# Side-chain edits in a minibinder against a TusE/DsrC/DsvC family protein

The target was a bacterial sulfur relay protein of the TusE/DsrC/DsvC family.

Target sequence: MKVGGEDMAYHVRLKDKRYLLTEKDYLVNVEAWDSEIRDWLADRVGVELAQEHLDAIEFIRNTYTKRKTHPNPRVIAANLAKKYGPDKGSLRHFYSLFPKGVQQAFAIAGVPMQGFCF

Starting binder sequence: NPLSPAEFTAFVDRLVDDTLGPKANFMSDERIDAIMVELSRKEYPDPAEGAEFLAAQRRQFRKIKAAQQ

Here is the predicted structure of the unmutated complex.
Amino acid sequence: MKVGGEDMAYHVRLKDKRYLLTEKDYLVNVEAWDSEIRDWLADRVGVELAQEHLDAIEFIRNTYTKRKTHPNPRVIAANLAKKYGPDKGSLRHFYSLFPKGVQQAFAIAGVPMQGFCF
Amino acid sequence: NPLSPAEFTAFVDRLVDDTLGPKANFMSDERIDAIMVELSRKEYPDPAEGAEFLAAQRRQFRKIKAAQQ
Repeated sequence: MKVGGEDMAYHVRLKDKRYLLTEKDYLVNVEAWDSEIRDWLADRVGVELAQEHLDAIEFIRNTYTKRKTHPNPRVIAANLAKKYGPDKGSLRHFYSLFPKGVQQAFAIAGVPMQGFCF
Repeated sequence: NPLSPAEFTAFVDRLVDDTLGPKANFMSDERIDAIMVELSRKEYPDPAEGAEFLAAQRRQFRKIKAAQQ
């Protein structure tokens, strides 16, 4: 048990760039996010990215950029429905994309854990 | 498409964990239960399916509450 509570961060090197991650595998610097670390994070959390995943991730990142908040699963699903129709906008479909929960989507999107609230 | 029992349980557990678990920190159990009822009506208009979904939500929420004690 750590006294004083310091997170153990670590680096991942992909090509010529290094990325700093928390011990829970969240990207520390939201500005460093790119497709290389996105794909690495997806593989680490066990999600094979398709276009629907990419659209959800982009929405999460845009929401963070504009509002400094994270959208809940219902809001993410509603956004997907705008492009893919109502069948793809259900909570059931959302969890088929992210079977271990919305935190998979946040991790891949590289948004900070701090400040998100449902 | 129908979910297997395991798939249904996982779906409900993840949904409750993501959306209702955090609310237990600042919202009454009665208000949270009202949210579960409303979601059941939205997601499963068929009354039998809605009742099953509501029961599954309540089971997972009880586990969350027990873990906080």

All structures and binding outcomes here were predicted, with no experimental measurements behind them.

## Tryptophan in place of Asn1

The first mutant carried tryptophan in place of Asn1, a binder loop residue whose backbone hydrogen-bonded to target Arg92. Relative to the starting design, predicted binding deteriorated. The mutant could not be placed reliably on the target, and since the old bond needed no particular side chain, the contacts offered no clear explanation. The starting sequence remained the working design, the basis for further edits.

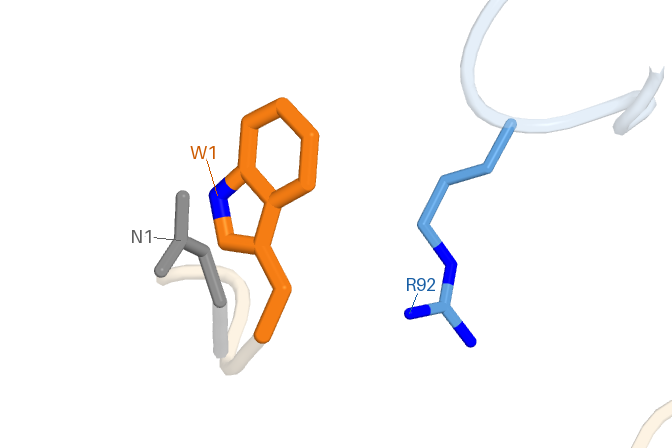
Tryptophan (orange) in place of binder Asn1 (gray), with target Arg92 (blue). Dashes in these pictures mark polar contacts in a single prediction; a bond that most other predictions lack is treated as absent in the text.

## Tyrosine in place of Phe11

Phe11, in the binder's first helix, packed against target Leu91, Arg92 and Tyr95. Following its replacement by tyrosine, predicted binding was greatly reduced, and the edit was dropped. No dependable pose emerged. Tyrosine adds only a hydroxyl, which suggested that this site tolerated extra size or polarity poorly.

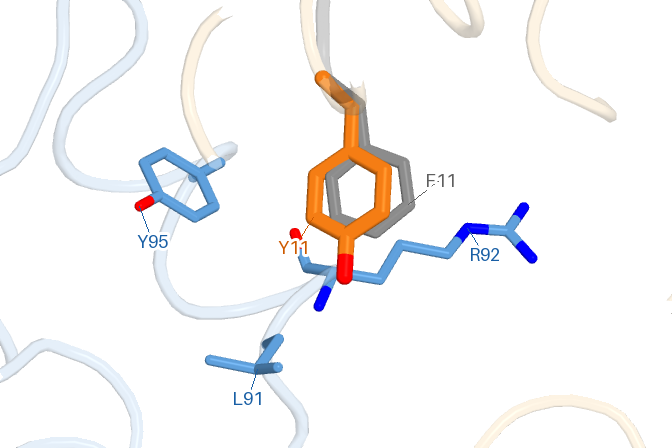
Tyrosine in place of Phe11, overlaid on the earlier pose, with target Leu91, Arg92 and Tyr95.

## Methionine in place of Leu15

The first helix received methionine in place of Leu15, which lay against target Leu91 and Tyr95. What followed was an enhancement of predicted binding, and this mutant became the working design.

Met15 kept both partners. Elsewhere, binder Leu39 gained contact with target Arg74, binder Glu43 hydrogen-bonded to the backbone of target Leu91, and binder Tyr44 met target Arg92, although the Asn1 bond disappeared. The flexible, unbranched methionine may have preserved hydrophobic packing while letting the second helix settle against the target.

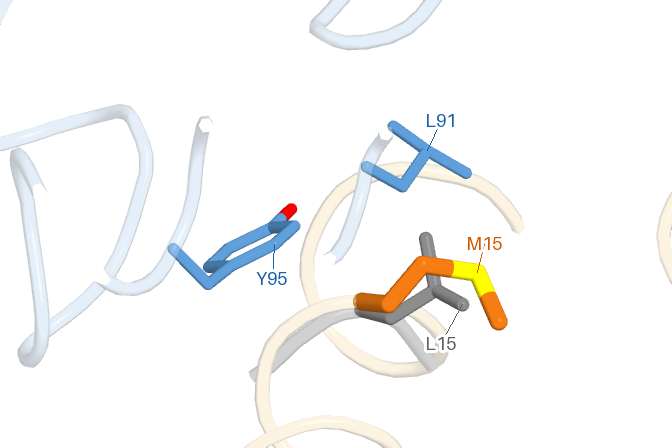
Methionine in place of Leu15, with target Leu91 and Tyr95.

## Phenylalanine in place of Asp17

Asp17, in the binder's first helix, had no persistent contact with the target. Phenylalanine in its place seemed strongly unfavorable to predicted binding and was not kept. The bound arrangement was uncertain, and there was no known aspartate contact whose loss could account for the result.

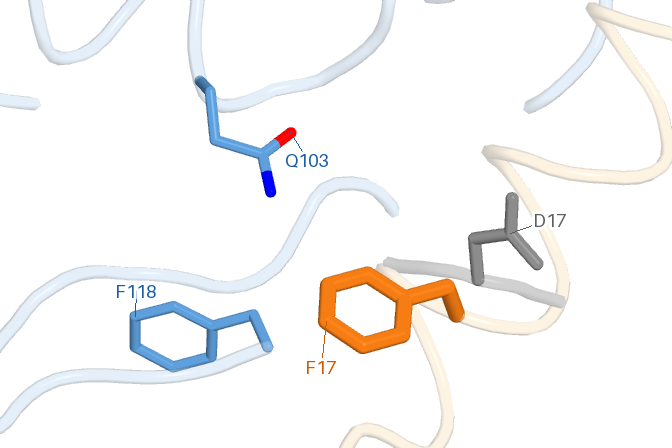
Phenylalanine in place of Asp17, with target Gln103 and Phe118.

## Arginine in place of Phe11

Arginine in place of binder Phe11 put a charged chain where the ring had met target Leu91, Arg92 and Tyr95. Relative to the working design, predicted binding deteriorated sharply, so phenylalanine stayed. No reliable complex was obtained. A positive charge was probably ill suited to a largely hydrophobic patch bordered by another arginine.

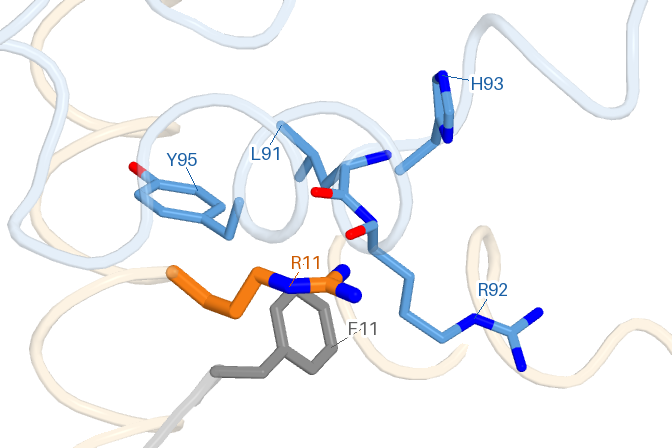
Arginine in place of Phe11, overlaid on the earlier pose, with target Leu91, Arg92, His93 and Tyr95.

## Phenylalanine in place of Tyr44

Tyr44, in the loop after the binder's second helix, rested against target Arg92. Following an edit to phenylalanine, computed binding was reduced, and tyrosine was retained. The new ring only grazed Arg92, suggesting that the hydroxyl helped hold the aromatic side chain against the arginine.

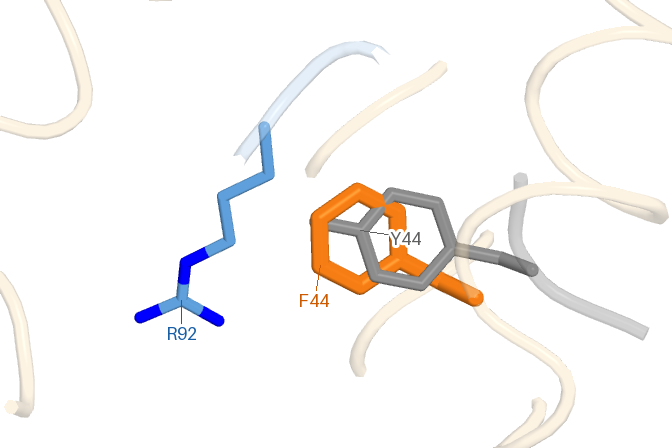
Phenylalanine in place of Tyr44, with target Arg92.

## Alanine in place of Glu43

The binder's second helix received alanine in place of Glu43, which packed against target Leu91 and hydrogen-bonded to its backbone. A large impairment of predicted binding followed, and the edit was discarded. The pose was unresolved, but a methyl group can supply neither glutamate's reach nor its hydrogen bond, a likely reason for the loss.

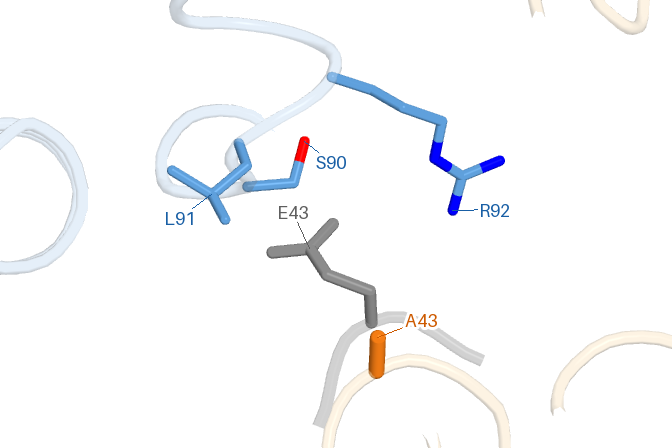
Alanine in place of Glu43, overlaid on the earlier pose, with target Ser90, Leu91 and Arg92.

## Tyrosine in place of Glu43

Tyrosine in place of binder Glu43 offered target Leu91 a larger neighbor that could also form hydrogen bonds. It appeared highly unfavorable to modelled binding, and glutamate remained. This mutant also lacked a trustworthy pose. Taken with alanine, it suggested a need for a carboxylate on a flexible stem, which bulk could not replace.

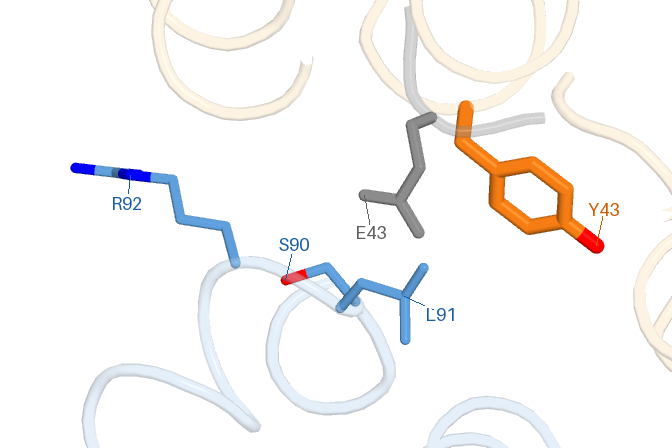
Tyrosine in place of Glu43, with target Ser90, Leu91 and Arg92.

## Glutamate in place of Tyr44

Glutamate in place of binder Tyr44 exchanged the ring lying on target Arg92 for a negative charge. Against the working design, predicted binding deteriorated greatly, and the edit was rejected. A salt bridge was conceivable, but no convincing pose emerged. A broad aromatic face probably served this position better than an opposite charge.

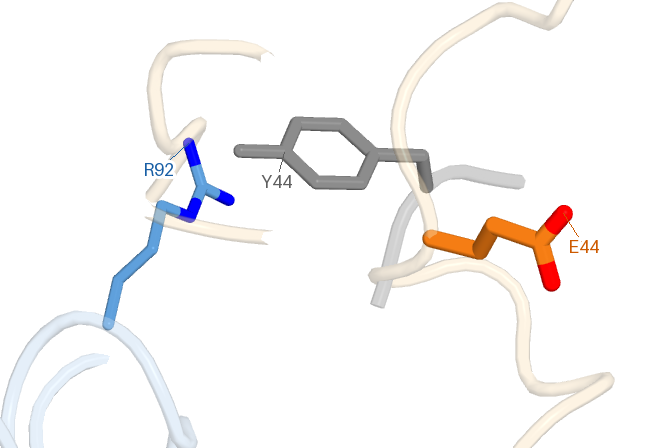
Glutamate in place of Tyr44, overlaid on the earlier pose, with target Arg92.

## Tyrosine in place of Arg14

Arg14, in the binder's first helix, packed against target Tyr95 and Lys100. Following its replacement by tyrosine, predicted binding was much reduced, so arginine was kept. The new contacts could not be assigned. A rigid ring may have been unable to follow the surface as the long arginine chain had.

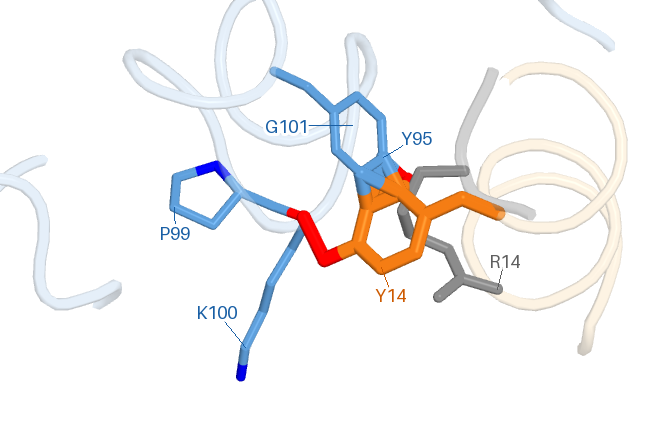
Tyrosine in place of Arg14, with target Tyr95, Pro99, Lys100 and Gly101.

## Tryptophan in place of Glu38

This mutant had tryptophan in place of Glu38, a residue of the binder's second helix that formed a salt bridge with target Arg74. The result was a severe impairment of computed binding, and the working design stood. No pose was well supported. Loss of the charge pair, the added bulk, or both could have been responsible.

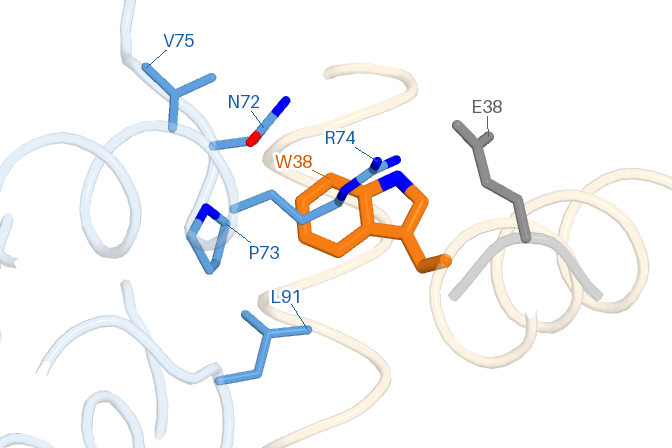
Tryptophan in place of Glu38, overlaid on the earlier pose, with target Asn72, Pro73, Arg74, Val75 and Leu91.

## Methionine in place of Leu39

The next binder residue, Leu39, packed against target Arg74. Methionine in its place seemed unfavorable to predicted binding and was not adopted. The mutant's placement was uncertain, though leucine's branched shape may have fitted better here. The same exchange had helped at position 15, so its value evidently depended on the surroundings.

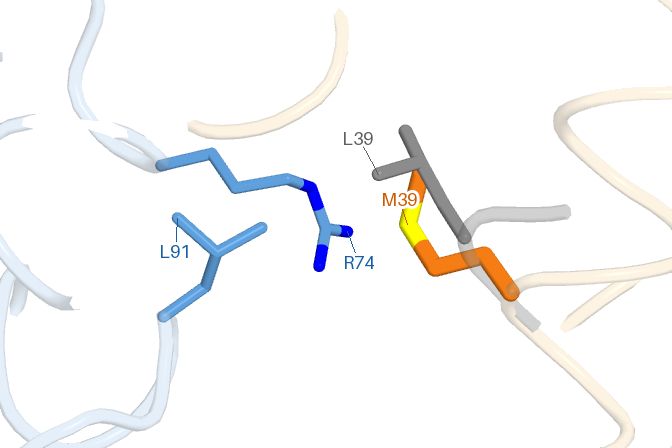
Methionine in place of Leu39, with target Arg74 and Leu91.

## Isoleucine in place of Phe11

Isoleucine in place of binder Phe11 put an aliphatic side chain at the position facing target Leu91, Arg92 and Tyr95. Relative to the working design, modelled binding deteriorated steeply, and the edit was dropped. No credible pose was found. Hydrophobicity alone was apparently insufficient, perhaps because isoleucine lacked the ring's reach and flat face.

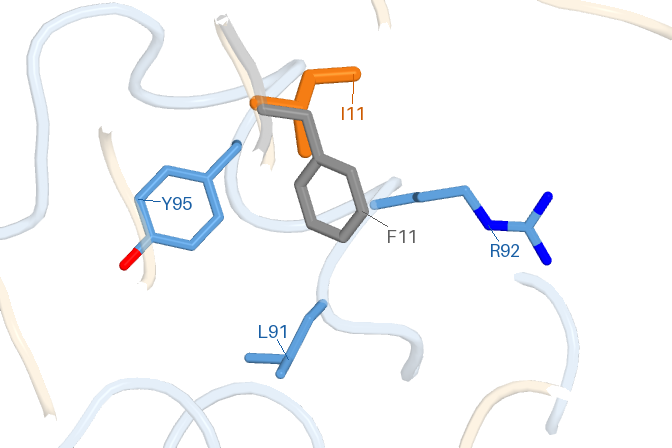
Isoleucine in place of Phe11, overlaid on the earlier pose, with target Leu91, Arg92 and Tyr95.

## Methionine in place of Asp17

Methionine was put in place of binder Asp17, which had no regular partner on the target. Following this edit, predicted binding was enhanced, and Met17 joined Met15 in the working design.

Met17 only brushed target Phe116. Farther away, binder Glu43 gained packing and a salt bridge with target Arg92, and binder Lys42 no longer sat close to the like charge of target Arg74. The benefit may therefore have been indirect. Removing the aspartate charge was not a sufficient explanation, because phenylalanine had done that too; methionine's flexibility possibly made the difference.

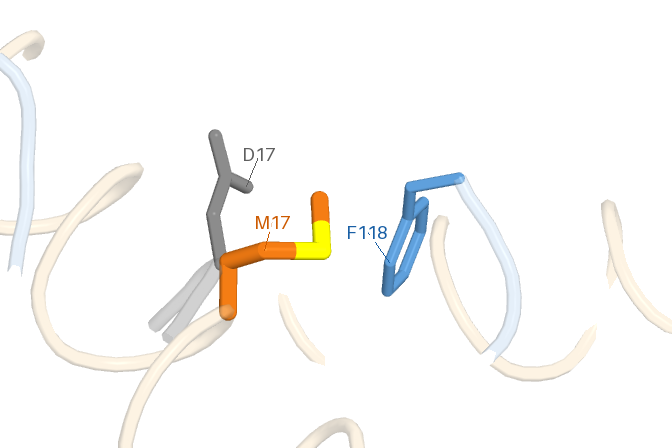
Methionine in place of Asp17, with target Phe118.

## Phenylalanine in place of Tyr44, with Met17 present

The updated binder received phenylalanine in place of Tyr44, which still lay against target Arg92. What followed was a large impairment of predicted binding, and tyrosine again stayed. This time no pose could be trusted. Losses in both backgrounds strengthened the inference that the hydroxyl mattered.

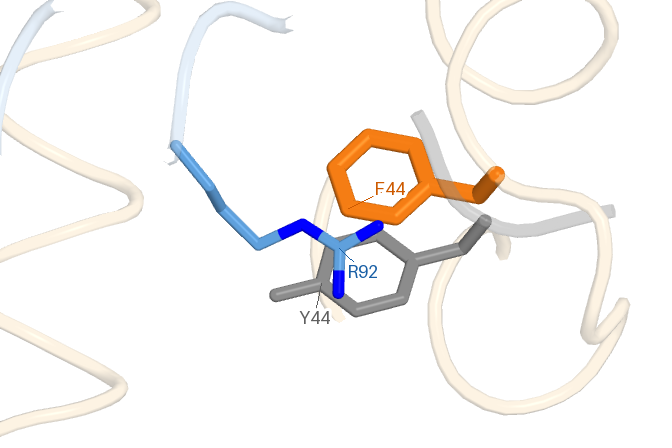
Phenylalanine in place of Tyr44, overlaid on the earlier pose, with target Arg92.

## Aspartate in place of Phe11

Aspartate in place of binder Phe11 introduced a short acid where the ring contacted target Leu91, Arg92 and Tyr95. It seemed very unfavorable to computed binding and was set aside. The complex was poorly defined. Any attraction to Arg92 was probably outweighed by lost packing and the cost of drawing a charge out of water.

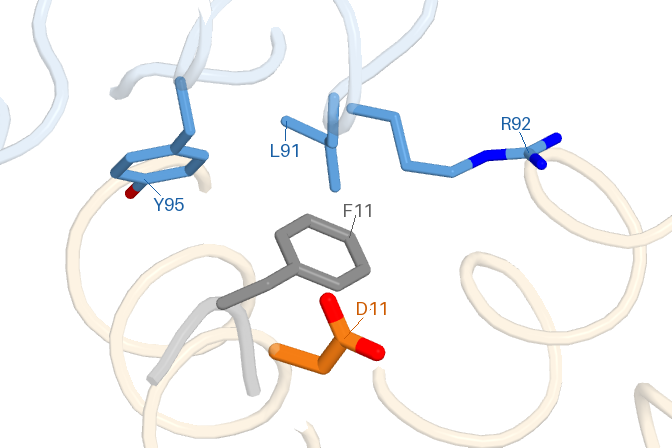
Aspartate in place of Phe11, overlaid on the earlier pose, with target Leu91, Arg92 and Tyr95.

## Methionine in place of Thr19

Methionine was placed in the binder's first helix in place of Thr19, which touched target Asn72 and hydrogen-bonded to it through the binder backbone. Relative to the working design, predicted binding improved greatly, and the edit was carried forward.

Met19 packed against target Pro73 and Leu91, probably because its longer nonpolar chain could span a hydrophobic surface that threonine could not. Binder Leu3 gained contact with target Arg92, and binder Lys23 hydrogen-bonded to the backbone of target Phe118. Binder Asp18 traded contact with target Pro73 for Gly101, while the backbone of binder Arg14 lost a bond to target Tyr95.

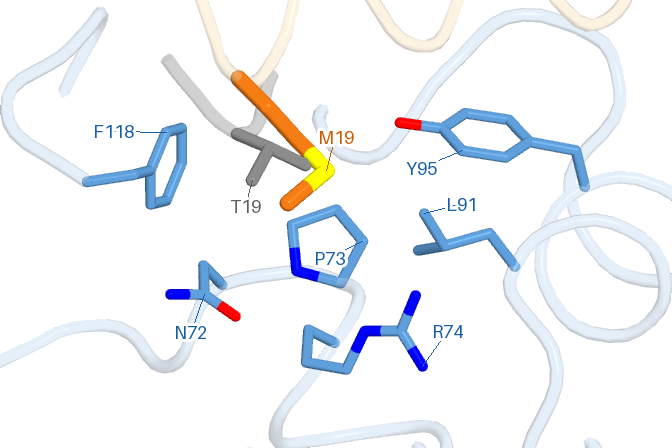
Methionine in place of Thr19, with target Asn72, Pro73, Arg74, Leu91, Tyr95 and Phe118.

## Glutamate in place of Asp18

Asp18, in the binder's first helix, packed against target Tyr95, Gly101 and Val102, hydrogen-bonding to Tyr95 and the Val102 backbone. Following an edit to glutamate, predicted binding was greatly reduced, and aspartate was retained.

Glu18 kept both hydrogen bonds and added one to target Gln103, but no longer packed against Tyr95. The binder shifted, losing the contacts just gained by its Leu3 and Lys23. One extra methylene apparently satisfied local bonds at the expense of the wider fit.

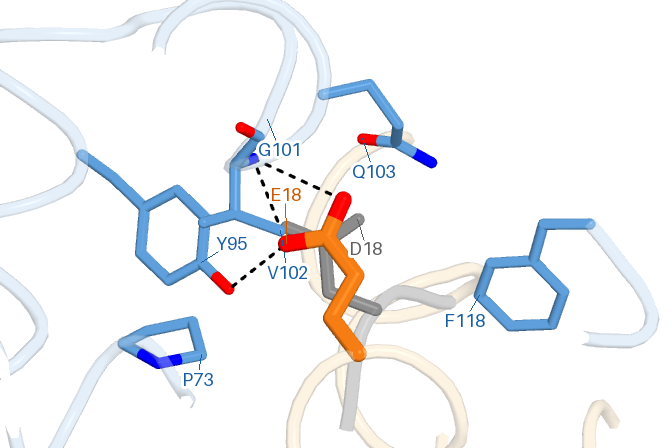
Glutamate in place of Asp18, with target Pro73, Tyr95, Gly101, Val102, Gln103 and Phe118.

## Tyrosine in place of Phe11, with Met15, Met17 and Met19 present

The binder again received tyrosine in place of Phe11, the partner of target Leu91, Arg92 and Tyr95. A large impairment of modelled binding followed, and the edit was not kept.

Tyr11 held the same partners, and binder Asn1 and Pro22 gained contacts with target Arg92 and Phe118, respectively. However, binder Glu43 lost its salt bridge, packing and backbone hydrogen bond to Arg92. In this background, the poorly tolerated hydroxyl may have acted by disturbing that neighboring network.

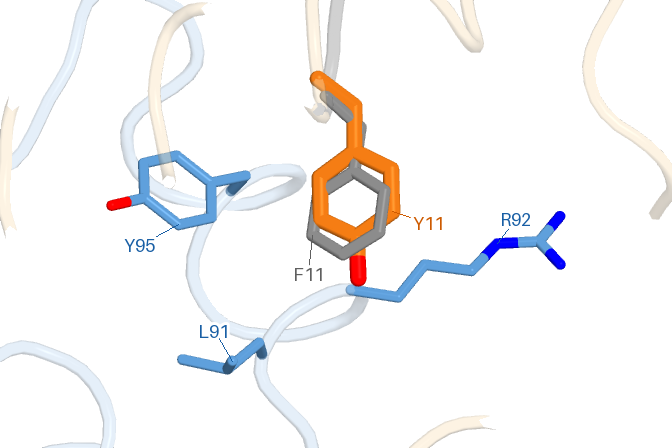
Tyrosine in place of Phe11, with target Leu91, Arg92 and Tyr95.

## Methionine in place of Leu15, Asp17 and Thr19

The best design combined these three edits. It was predicted to bind far better than the start, through a confidently modelled interface.

Final binder sequence: NPLSPAEFTAFVDRMVMDMLGPKANFMSDERIDAIMVELSRKEYPDPAEGAEFLAAQRRQFRKIKAAQQ

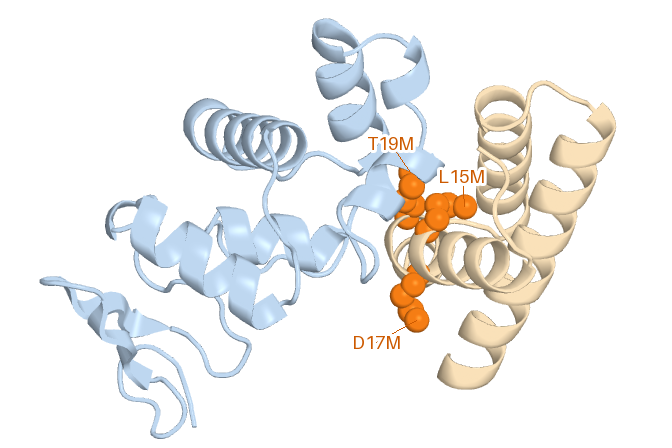
The final complex, with the target pale blue, the binder pale orange, and side chains that differ from the start as orange spheres.

The predictions favored a first helix that covered target Pro73, Leu91 and Tyr95 with nonpolar side chains: phenylalanine at binder position 11 and flexible methionines at 15 and 19. Methionine also suited position 17, despite little direct contact. Alongside these, they favored the short Asp18 for hydrogen bonds to target Tyr95 and Val102, and the long Arg14 against target Tyr95, Lys100 and Gly101.

In and just after the second helix, they favored Glu43 against target Ser90, Leu91 and Arg92, with Tyr44 on that same arginine. Binder Glu38 and Leu39 were also better retained, although neither was a steady contact in the final complex and each faced only one alternative.

Edits to avoid, by these predictions, included charge or an aliphatic side chain at binder position 11, alanine at 43, an acid at 44, and the aromatic replacements tried at 1, 14, 17, 38 and 43. Even conservative edits were costly where they added a hydroxyl to Phe11, removed one from Tyr44, or lengthened Asp18 by a single carbon.